A tryptophan close to the end of the target chain marks one edge of this site, a largely helical surface where nonpolar side chains mix with charged ones. The target is a protein containing a PadR transcription regulator N-terminal domain, and the binder is a 65-residue minibinder with two helices. Every structure here, and every gain, loss or tie, is estimated by computation rather than measured.

Target sequence: MGNSKLYRGSLHTIILKLLEEHGKMYGYEITQKVKEITKGELNITEGALYPALHKLEAEELLDVEIAKVENRLRKYYKLTEKGSIETESKLKELEEYIRNMHTLVNAKWSI

Starting binder: MKSSSYESLSKRFEKLIEALEELAERYKRRAERGDEEAARLLEIAREEREQFRKLMALFAALSSN

Here is the predicted structure of the unmutated complex.
Amino acid sequence: MGNSKLYRGSLHTIILKLLEEHGKMYGYEITQKVKEITKGELNITEGALYPALHKLEAEELLDVEIAKVENRLRKYYKLTEKGSIETESKLKELEEYIRNMHTLVNAKWSI
Amino acid sequence: MKSSSYESLSKRFEKLIEALEELAERYKRRAERGDEEAARLLEIAREEREQFRKLMALFAALSSN
């Protein structure tokens, strides 16, 4: 399944972009949207998702809103103003990560 | 602004994916000559390429029109 270490390195950025694009979402919606967008090729596990959400909340990049859906209380996550501003910074960090990986791959070509 | 960030990220993904394809091709040629370590490295390179391809597709979709 799509549980590679690679998506974990980009997971915070994925969450921020999803919330920026779609507004508030609860955790299950986040996993389902990624699955829909990637046609089942990339799946975020709950074990990876919820620690990431907790960390982003602790960094004040997202807030929690409690709402009632079908007689259940559900936690919705949404970007704070800080989170909206920081999304570009996180994209640049991801870009640098990819650039660094490219450098490492090129280094392996020199035998 | 937003569009510019996605174009740069997409370009970085494309370069990395291309580099992994070239690395896999080198390992494939060594594996064809009986290098068992290269055969293992080939499978790793192909797997990494596929994971980066999946992430690139996701971020391309997230940079919607």

Each step makes a few swaps in the template, the best binder so far, and is judged against it. Swaps always name binder residues.

What does L9M+L20M+F59Y do? On the binder's first helix, L9 touches target L94 and E95, and L20 touches target V105. On the second, F59 lies against target T13, I14, L91 and L94.

Result: The variant is a much poorer predicted binder, with no reliable pose. Tyrosine may push a hydroxyl into a nonpolar patch, though the more flexible methionines could also be responsible.

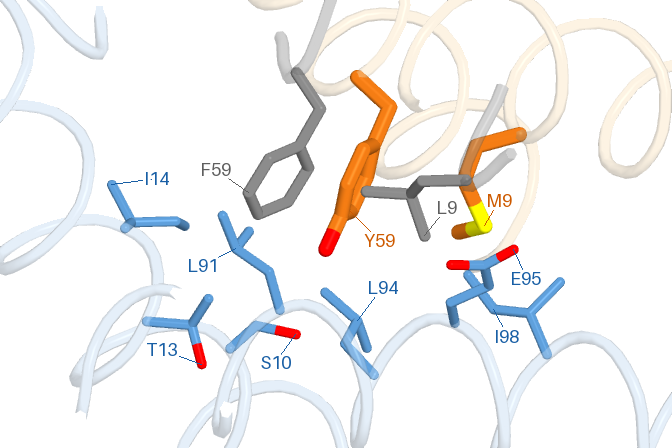
F59Y and L9M near target T13, I14, L91, L94 and E95, with old side chains in gray, new ones in orange and target residues in blue. These views use one predicted model apiece and draw its polar contacts as dashes; the description keeps to bonds found in a majority of the models.

How does S5L+A19I+K54R fare? Binder S5 hydrogen-bonds to target E88, A19 grazes target V105 and its neighbors, and K54 hydrogen-bonds to the backbone of target E41.

Result: This is a far poorer predicted binder, and its placement is uncertain. Leucine cannot make the serine's hydrogen bond, and isoleucine may crowd a spot that fits alanine.

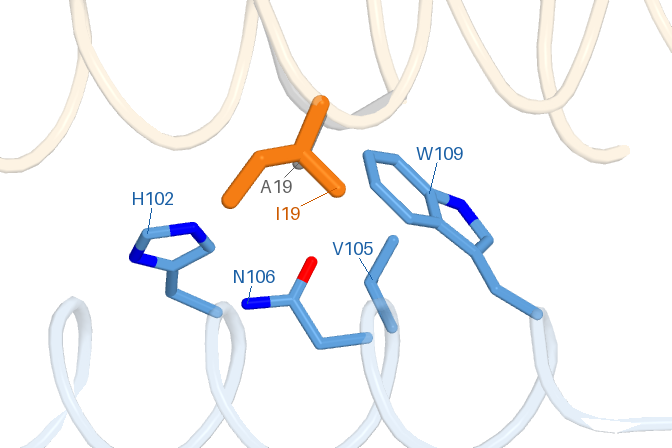
A19I, laid onto the template's pose, beside target H102, V105, N106 and W109.

What comes of R26K+L41E? Binder R26, on the first helix, only brushes target W109, and L41, on the second, has no lasting contact.

Result: The pair gives a better predicted binder and becomes the template. Binder K26 rests on target W109 and hydrogen-bonds to its backbone, while binder E41 forms a salt bridge with target K108. Binder L23 also gains target K108, and L55 gains target S10. Either swap could help by securing the end of the target chain.

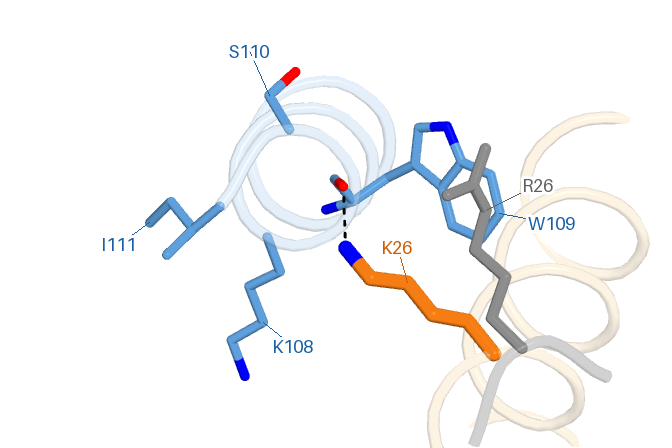
R26K beside target K108, W109, S110 and I111.

Where does M1F+R12I+L55F lead? Binder M1 touches target L91, and L55 touches target L6 and S10. Binder R12 lies along target I98 and pairs with E95, but sits near the target's like-charged R99.

Result: It leads to a much poorer predicted binder with no dependable pose. A ring may be too bulky at 55, and isoleucine gives up a salt bridge, but the effects cannot be separated.

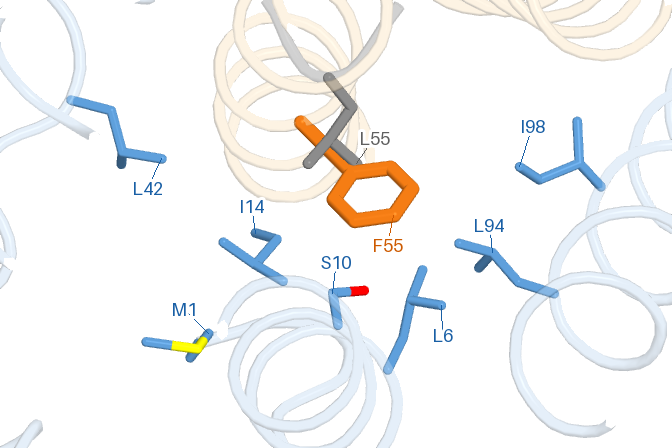
L55F among target L6, S10, I14, L42, L94 and I98.

What happens with S8R+K15E+A61G? Binder S8 hydrogen-bonds to target E95, while K15 and A61 just skim target H102 and I37, respectively.

Result: Predicted binding is essentially unchanged, so the template stays. Binder R8 makes a salt bridge with target E95, and the other two contacts remain faint. Trading one exposed polar interaction for another may gain little.

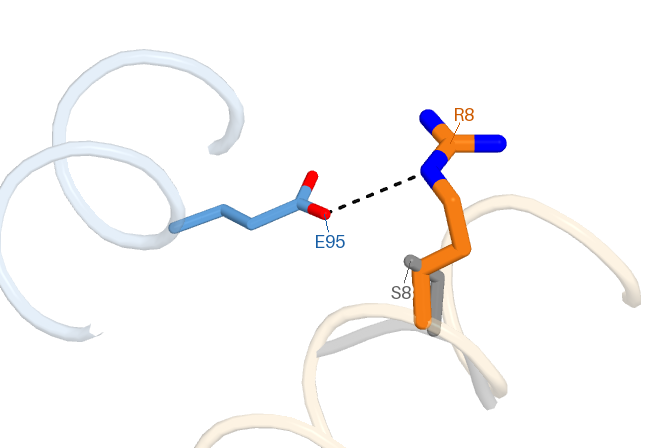
S8R beside target E95.

What is the effect of K26I+L58F+F59E? Binder K26 holds target W109, L58 nestles among target I14, I37, T38 and L42, and F59 covers the patch from target T13 to L94.

Result: A far poorer predicted binder emerges, without a trustworthy pose. Burying glutamate among nonpolar groups is probably costly, as may be the added bulk at 58 and the lost lysine hydrogen bond.

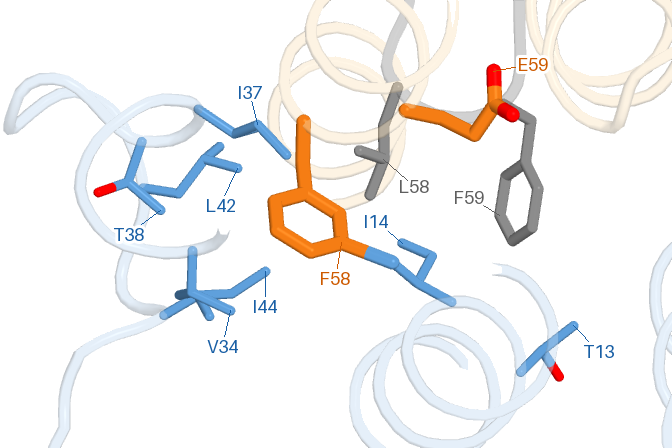
L58F and F59E near target T13, I14, V34, I37, T38 and L42.

How does S8R+R12A+L62I compare? Binder S8 and R12 both engage target E95, with R12 also against target I98 and R99. Near the end of the second helix, L62 touches target K17 and L18.

Result: The variant is a better predicted binder and takes over as template. Binder R8 supplies the salt bridge to target E95, while A12 keeps target I98 without placing a positive charge beside R99. Binder I62 adds target E21 and I37, although the salt bridges from binder E41 and R53 drop out. Since S8R brought no gain in its earlier company, the benefit may come from moving the arginine from 12 to 8, from the wider packing at 62, or both.

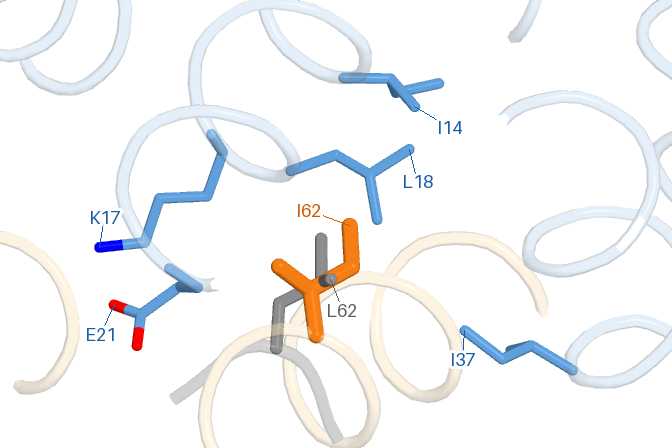
L62I among target I14, K17, L18, E21 and I37.

What follows from R8L+L9Y+Q51N? Binder R8 pairs with target E95, L9 sits on target L94 and E95, and Q51 grazes target L6.

Result: With no convincing pose, this is a much poorer predicted binder. Leucine cannot form the salt bridge, and tyrosine may not fit where L9 sits. Both steps that replace L9 go badly, though neither isolates it.

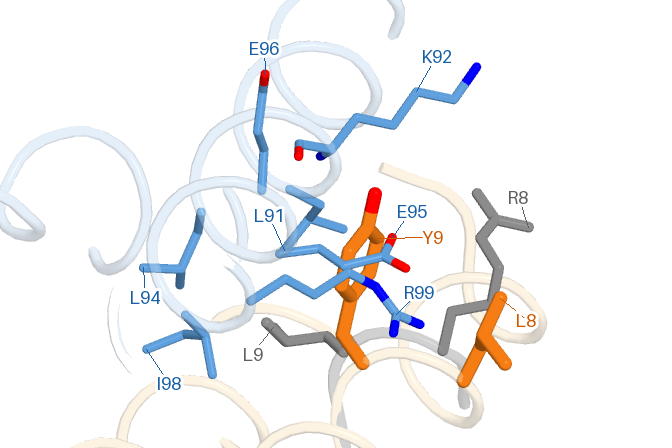
L9Y and R8L, laid onto the template's pose, near target L91, L94, E95, I98 and R99.

What about K54M+L58W+F59S? Binder K54 forms a salt bridge with target E41, L58 contacts target I14, I37 and T38, and F59 contacts target T13, I14, K17 and L94.

Result: The design is a far poorer predicted binder and cannot be placed reliably. Tryptophan probably overfills one hollow while serine leaves the next empty, and methionine removes a charge pair.

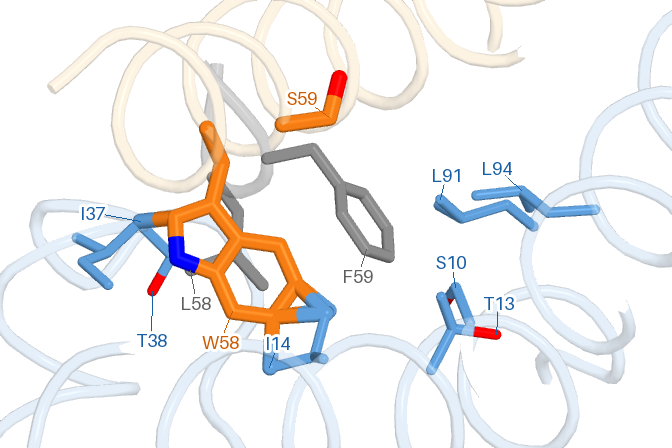
L58W and F59S near target T13, I14, I37, T38, L91 and L94.

What do the near-terminal swaps K2M+S64A bring? Binder K2 has a salt bridge with target E21, and S64 has no stable partner.

Result: The variant is about as good a predicted binder as the template, which is kept. Neither new residue holds a contact, suggesting that this salt bridge at the binder's tip contributes little.

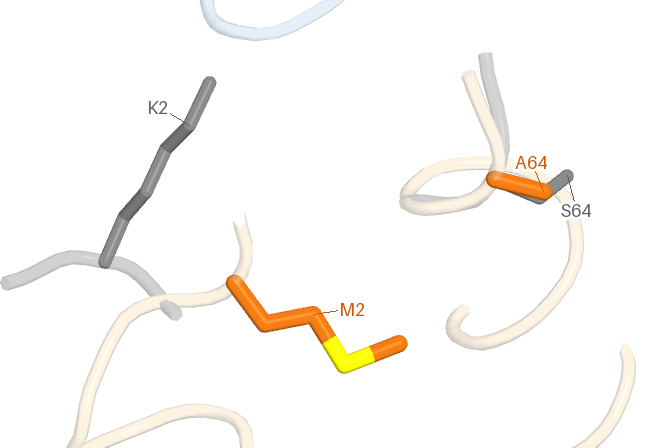
K2M and S64A, with the old binder laid onto the new pose and no target residue near enough to draw.

How does A12D+L55V+L58I turn out? Binder A12 touches target I98, L55 touches target L6 and S10, and L58 touches target I14, I37 and T38.

Result: It is a poorer predicted binder. Binder D12 pairs with target R99 but lies close to the target's negative E95. Binder V55 loses target L6 and hardly reaches S10, whereas I58 keeps leucine's partners and adds target L42. Repulsion at 12 and thinner packing at 55 are plausible causes.

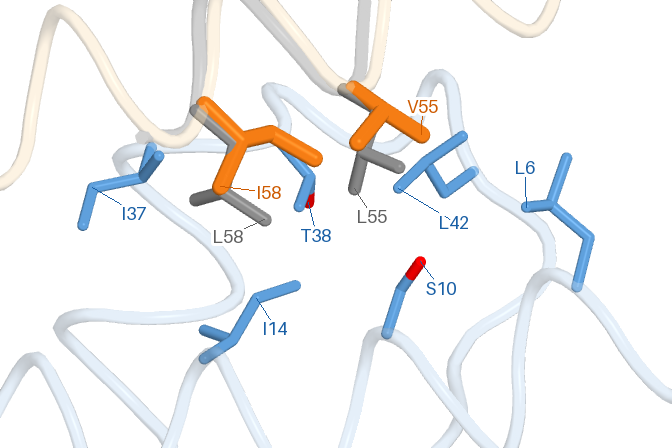
L58I and L55V near target L6, S10, I14, I37, T38 and L42.

What does K2S+K15L+K54Q change? Binder K2 pairs with target E21 and K54 with target E41, while K15 lies on target H102, near the positive R99.

Result: Predicted binding holds level, and the swaps are not kept. Binder S2 has no lasting contact, L15 still meets target H102, and Q54 hydrogen-bonds to target Y7 and E41. These lysine charges appear dispensable, at least when other contacts stand in for some of them.

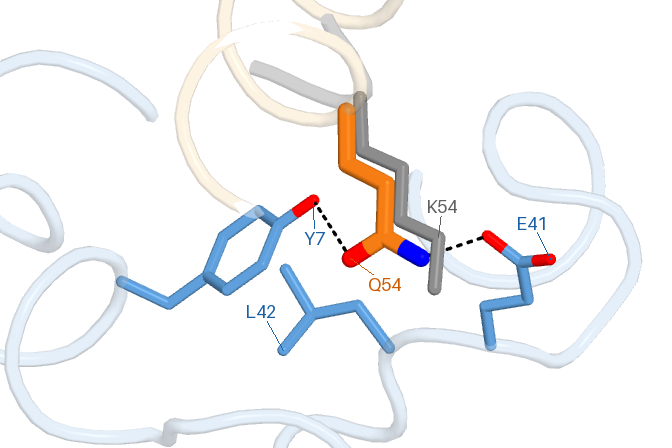
K54Q beside target Y7, E41 and L42.

Where does R8H+A12L+L23V leave the design? Binder R8 pairs with target E95, A12 touches target I98, and L23 spans target V105, K108 and W109.

Result: It ends up a poorer predicted binder. Binder H8 makes no salt bridge, L12 meets target E95 and R99 instead of I98, and V23 retains only target W109. Binder S5 and K26 lose hydrogen bonds too, so the first helix may sit less snugly along its length.

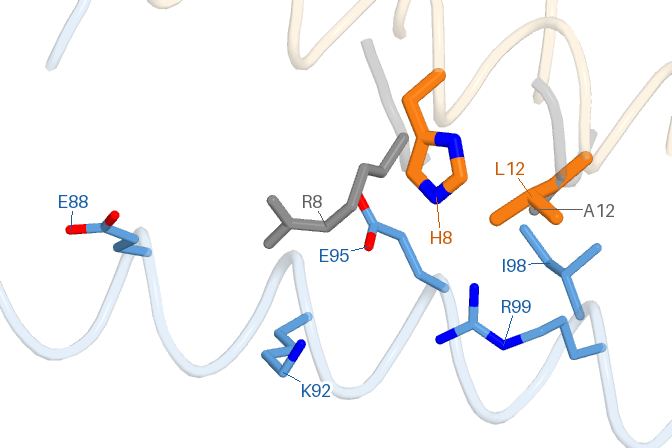
A12L and R8H near target E88, K92, E95, I98 and R99.

What happens with E22R+Q51E+A61G? Binder E22 skims target W109, Q51 skims target L6, and A61 rests on target I37.

Result: These swaps yield a better predicted binder, the new template. Binder E51 touches and hydrogen-bonds to target S4, while R22 and G61 make only glancing contacts. Binder R53 regains its salt bridge with target E41, and L58 reaches target V34. A carboxylate accepts hydrogen bonds well, making Q51E a likely contributor, though it is not tested alone.

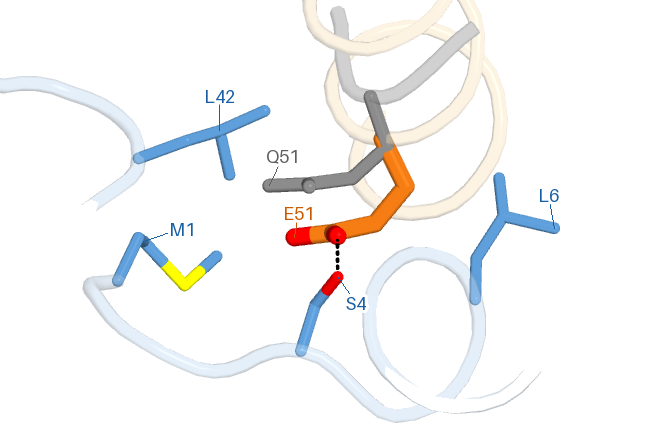
Q51E beside target M1, S4, L6 and L42.

How does E43A+S63G+N65Q fare? Binder E43 has no regular partner, S63 brushes target K17 and E21, and the terminal N65 brushes target H22.

Result: The variant is neither a better nor a poorer predicted binder, and the template stands. None of the new residues holds a contact, and there was probably little to lose.

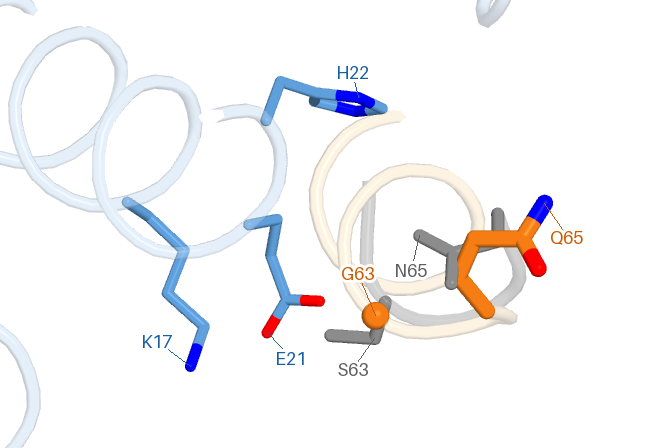
N65Q and S63G near target K17, E21 and H22.

What comes of M1S+E36R+F52Y? Binder M1 and E36 have no persistent contacts in this template, while F52 lies against target L6, Y97 and M101.

Result: This is a comparable predicted binder, so the template is retained. Binder S1 and R36 stay free, and Y52 keeps target L6 and M101 while exchanging Y97 for I98. The position seems to have room for a hydroxyl on its ring.

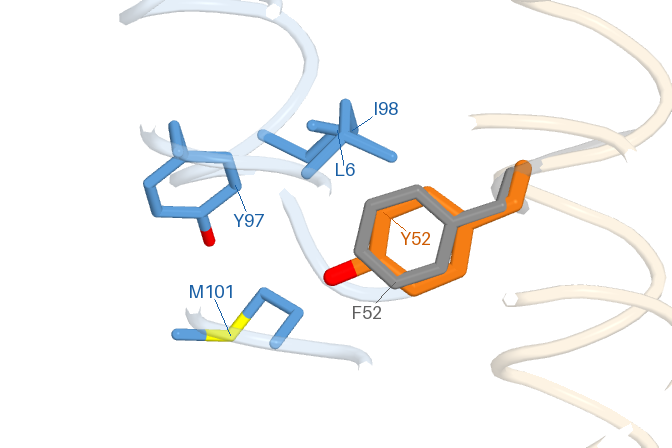
F52Y among target L6, Y97, I98 and M101.

What does A12M+E41D+F59A do? Binder A12 touches target I98, binder E41 pairs with target K108, and F59 covers target T13, I14, K17, L91 and L94.

Result: The outcome is a much poorer predicted binder with no credible pose. Removing the ring at 59 probably leaves a large gap. Methionine may also crowd position 12, and the shorter aspartate may miss its lysine partner.

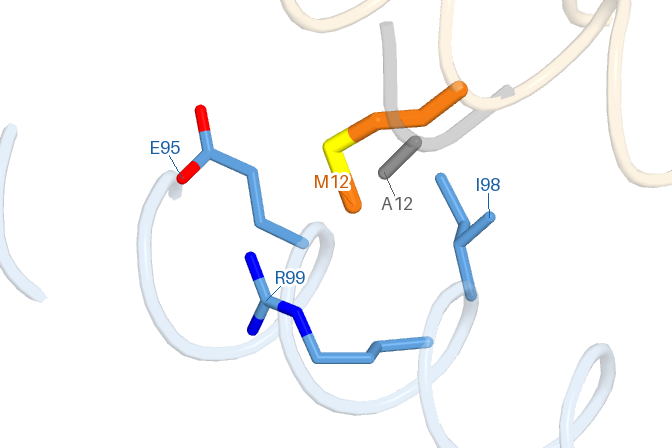
A12M beside target E95, I98 and R99.

How does L16Q+K26Y+L58K compare? Binder L16 lies on target I98, M101, H102 and V105, and K26 hydrogen-bonds to the backbone of target K108, W109 and I111. Binder L58 is enclosed by target I14, V34, I37, T38 and L42.

Result: It is a far poorer predicted binder, and no pose is well supported. Polar groups at 16 and 58 would probably shed water without finding partners, and tyrosine is unlikely to reproduce lysine's backbone bonds.

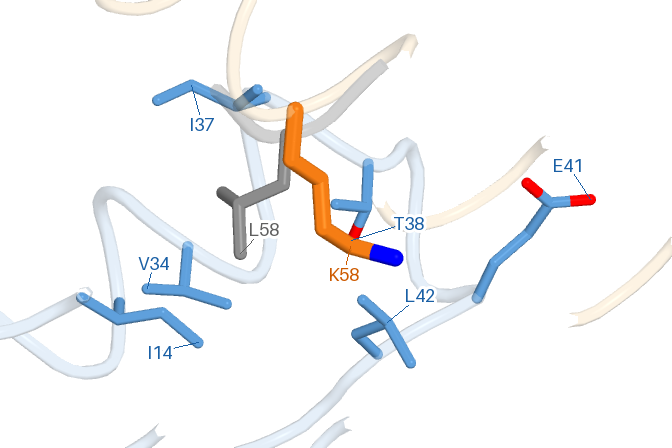
L58K, laid onto the template's pose, among target I14, V34, I37, T38, E41 and L42.

The best design overall carries S8R+R12A+E22R+R26K+L41E+Q51E+A61G+L62I. It is a much better predicted binder than the start, with a confidently modelled interface.

Final binder: MKSSSYERLSKAFEKLIEALERLAEKYKRRAERGDEEAARELEIAREEREEFRKLMALFAGISSN

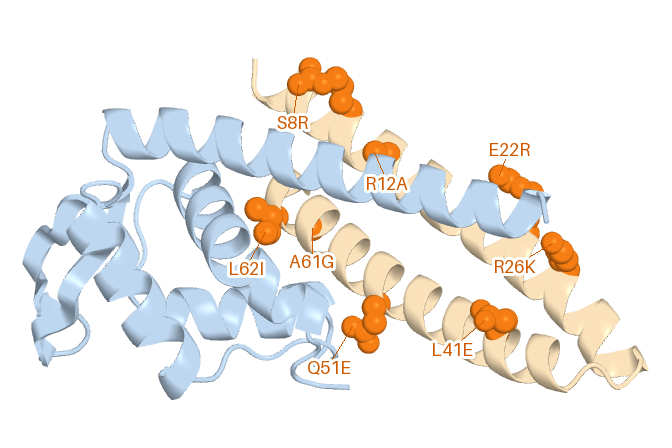
The whole final complex, with the target pale blue, the binder pale orange and side chains that differ from the start as orange spheres.

What does this target want? The predictions favor a closely fitted nonpolar core, though grouped swaps make each position's preference an inference. On the binder's first helix, leucines at 9, 16, 20 and 23, together with F13, follow the target from L94 to W109, and a small alanine suits 12. On the second, L55, L58, F59 and I62 cover target L6, I14, L18, I37 and their neighbors, while 52 takes phenylalanine or tyrosine.

Around that core, the predictions favor polar side chains with a partner in reach: binder S5 for target E88, R8 for target E95, K26 for the backbone around target W109, and E51 for target S4. The binder's two termini tolerate change. The swaps to avoid are those found in poorer predicted binders: replacing L9 or F59, putting rings or charges at 58, resizing 55, enlarging A12, making 16 polar, or giving up R8 or K26.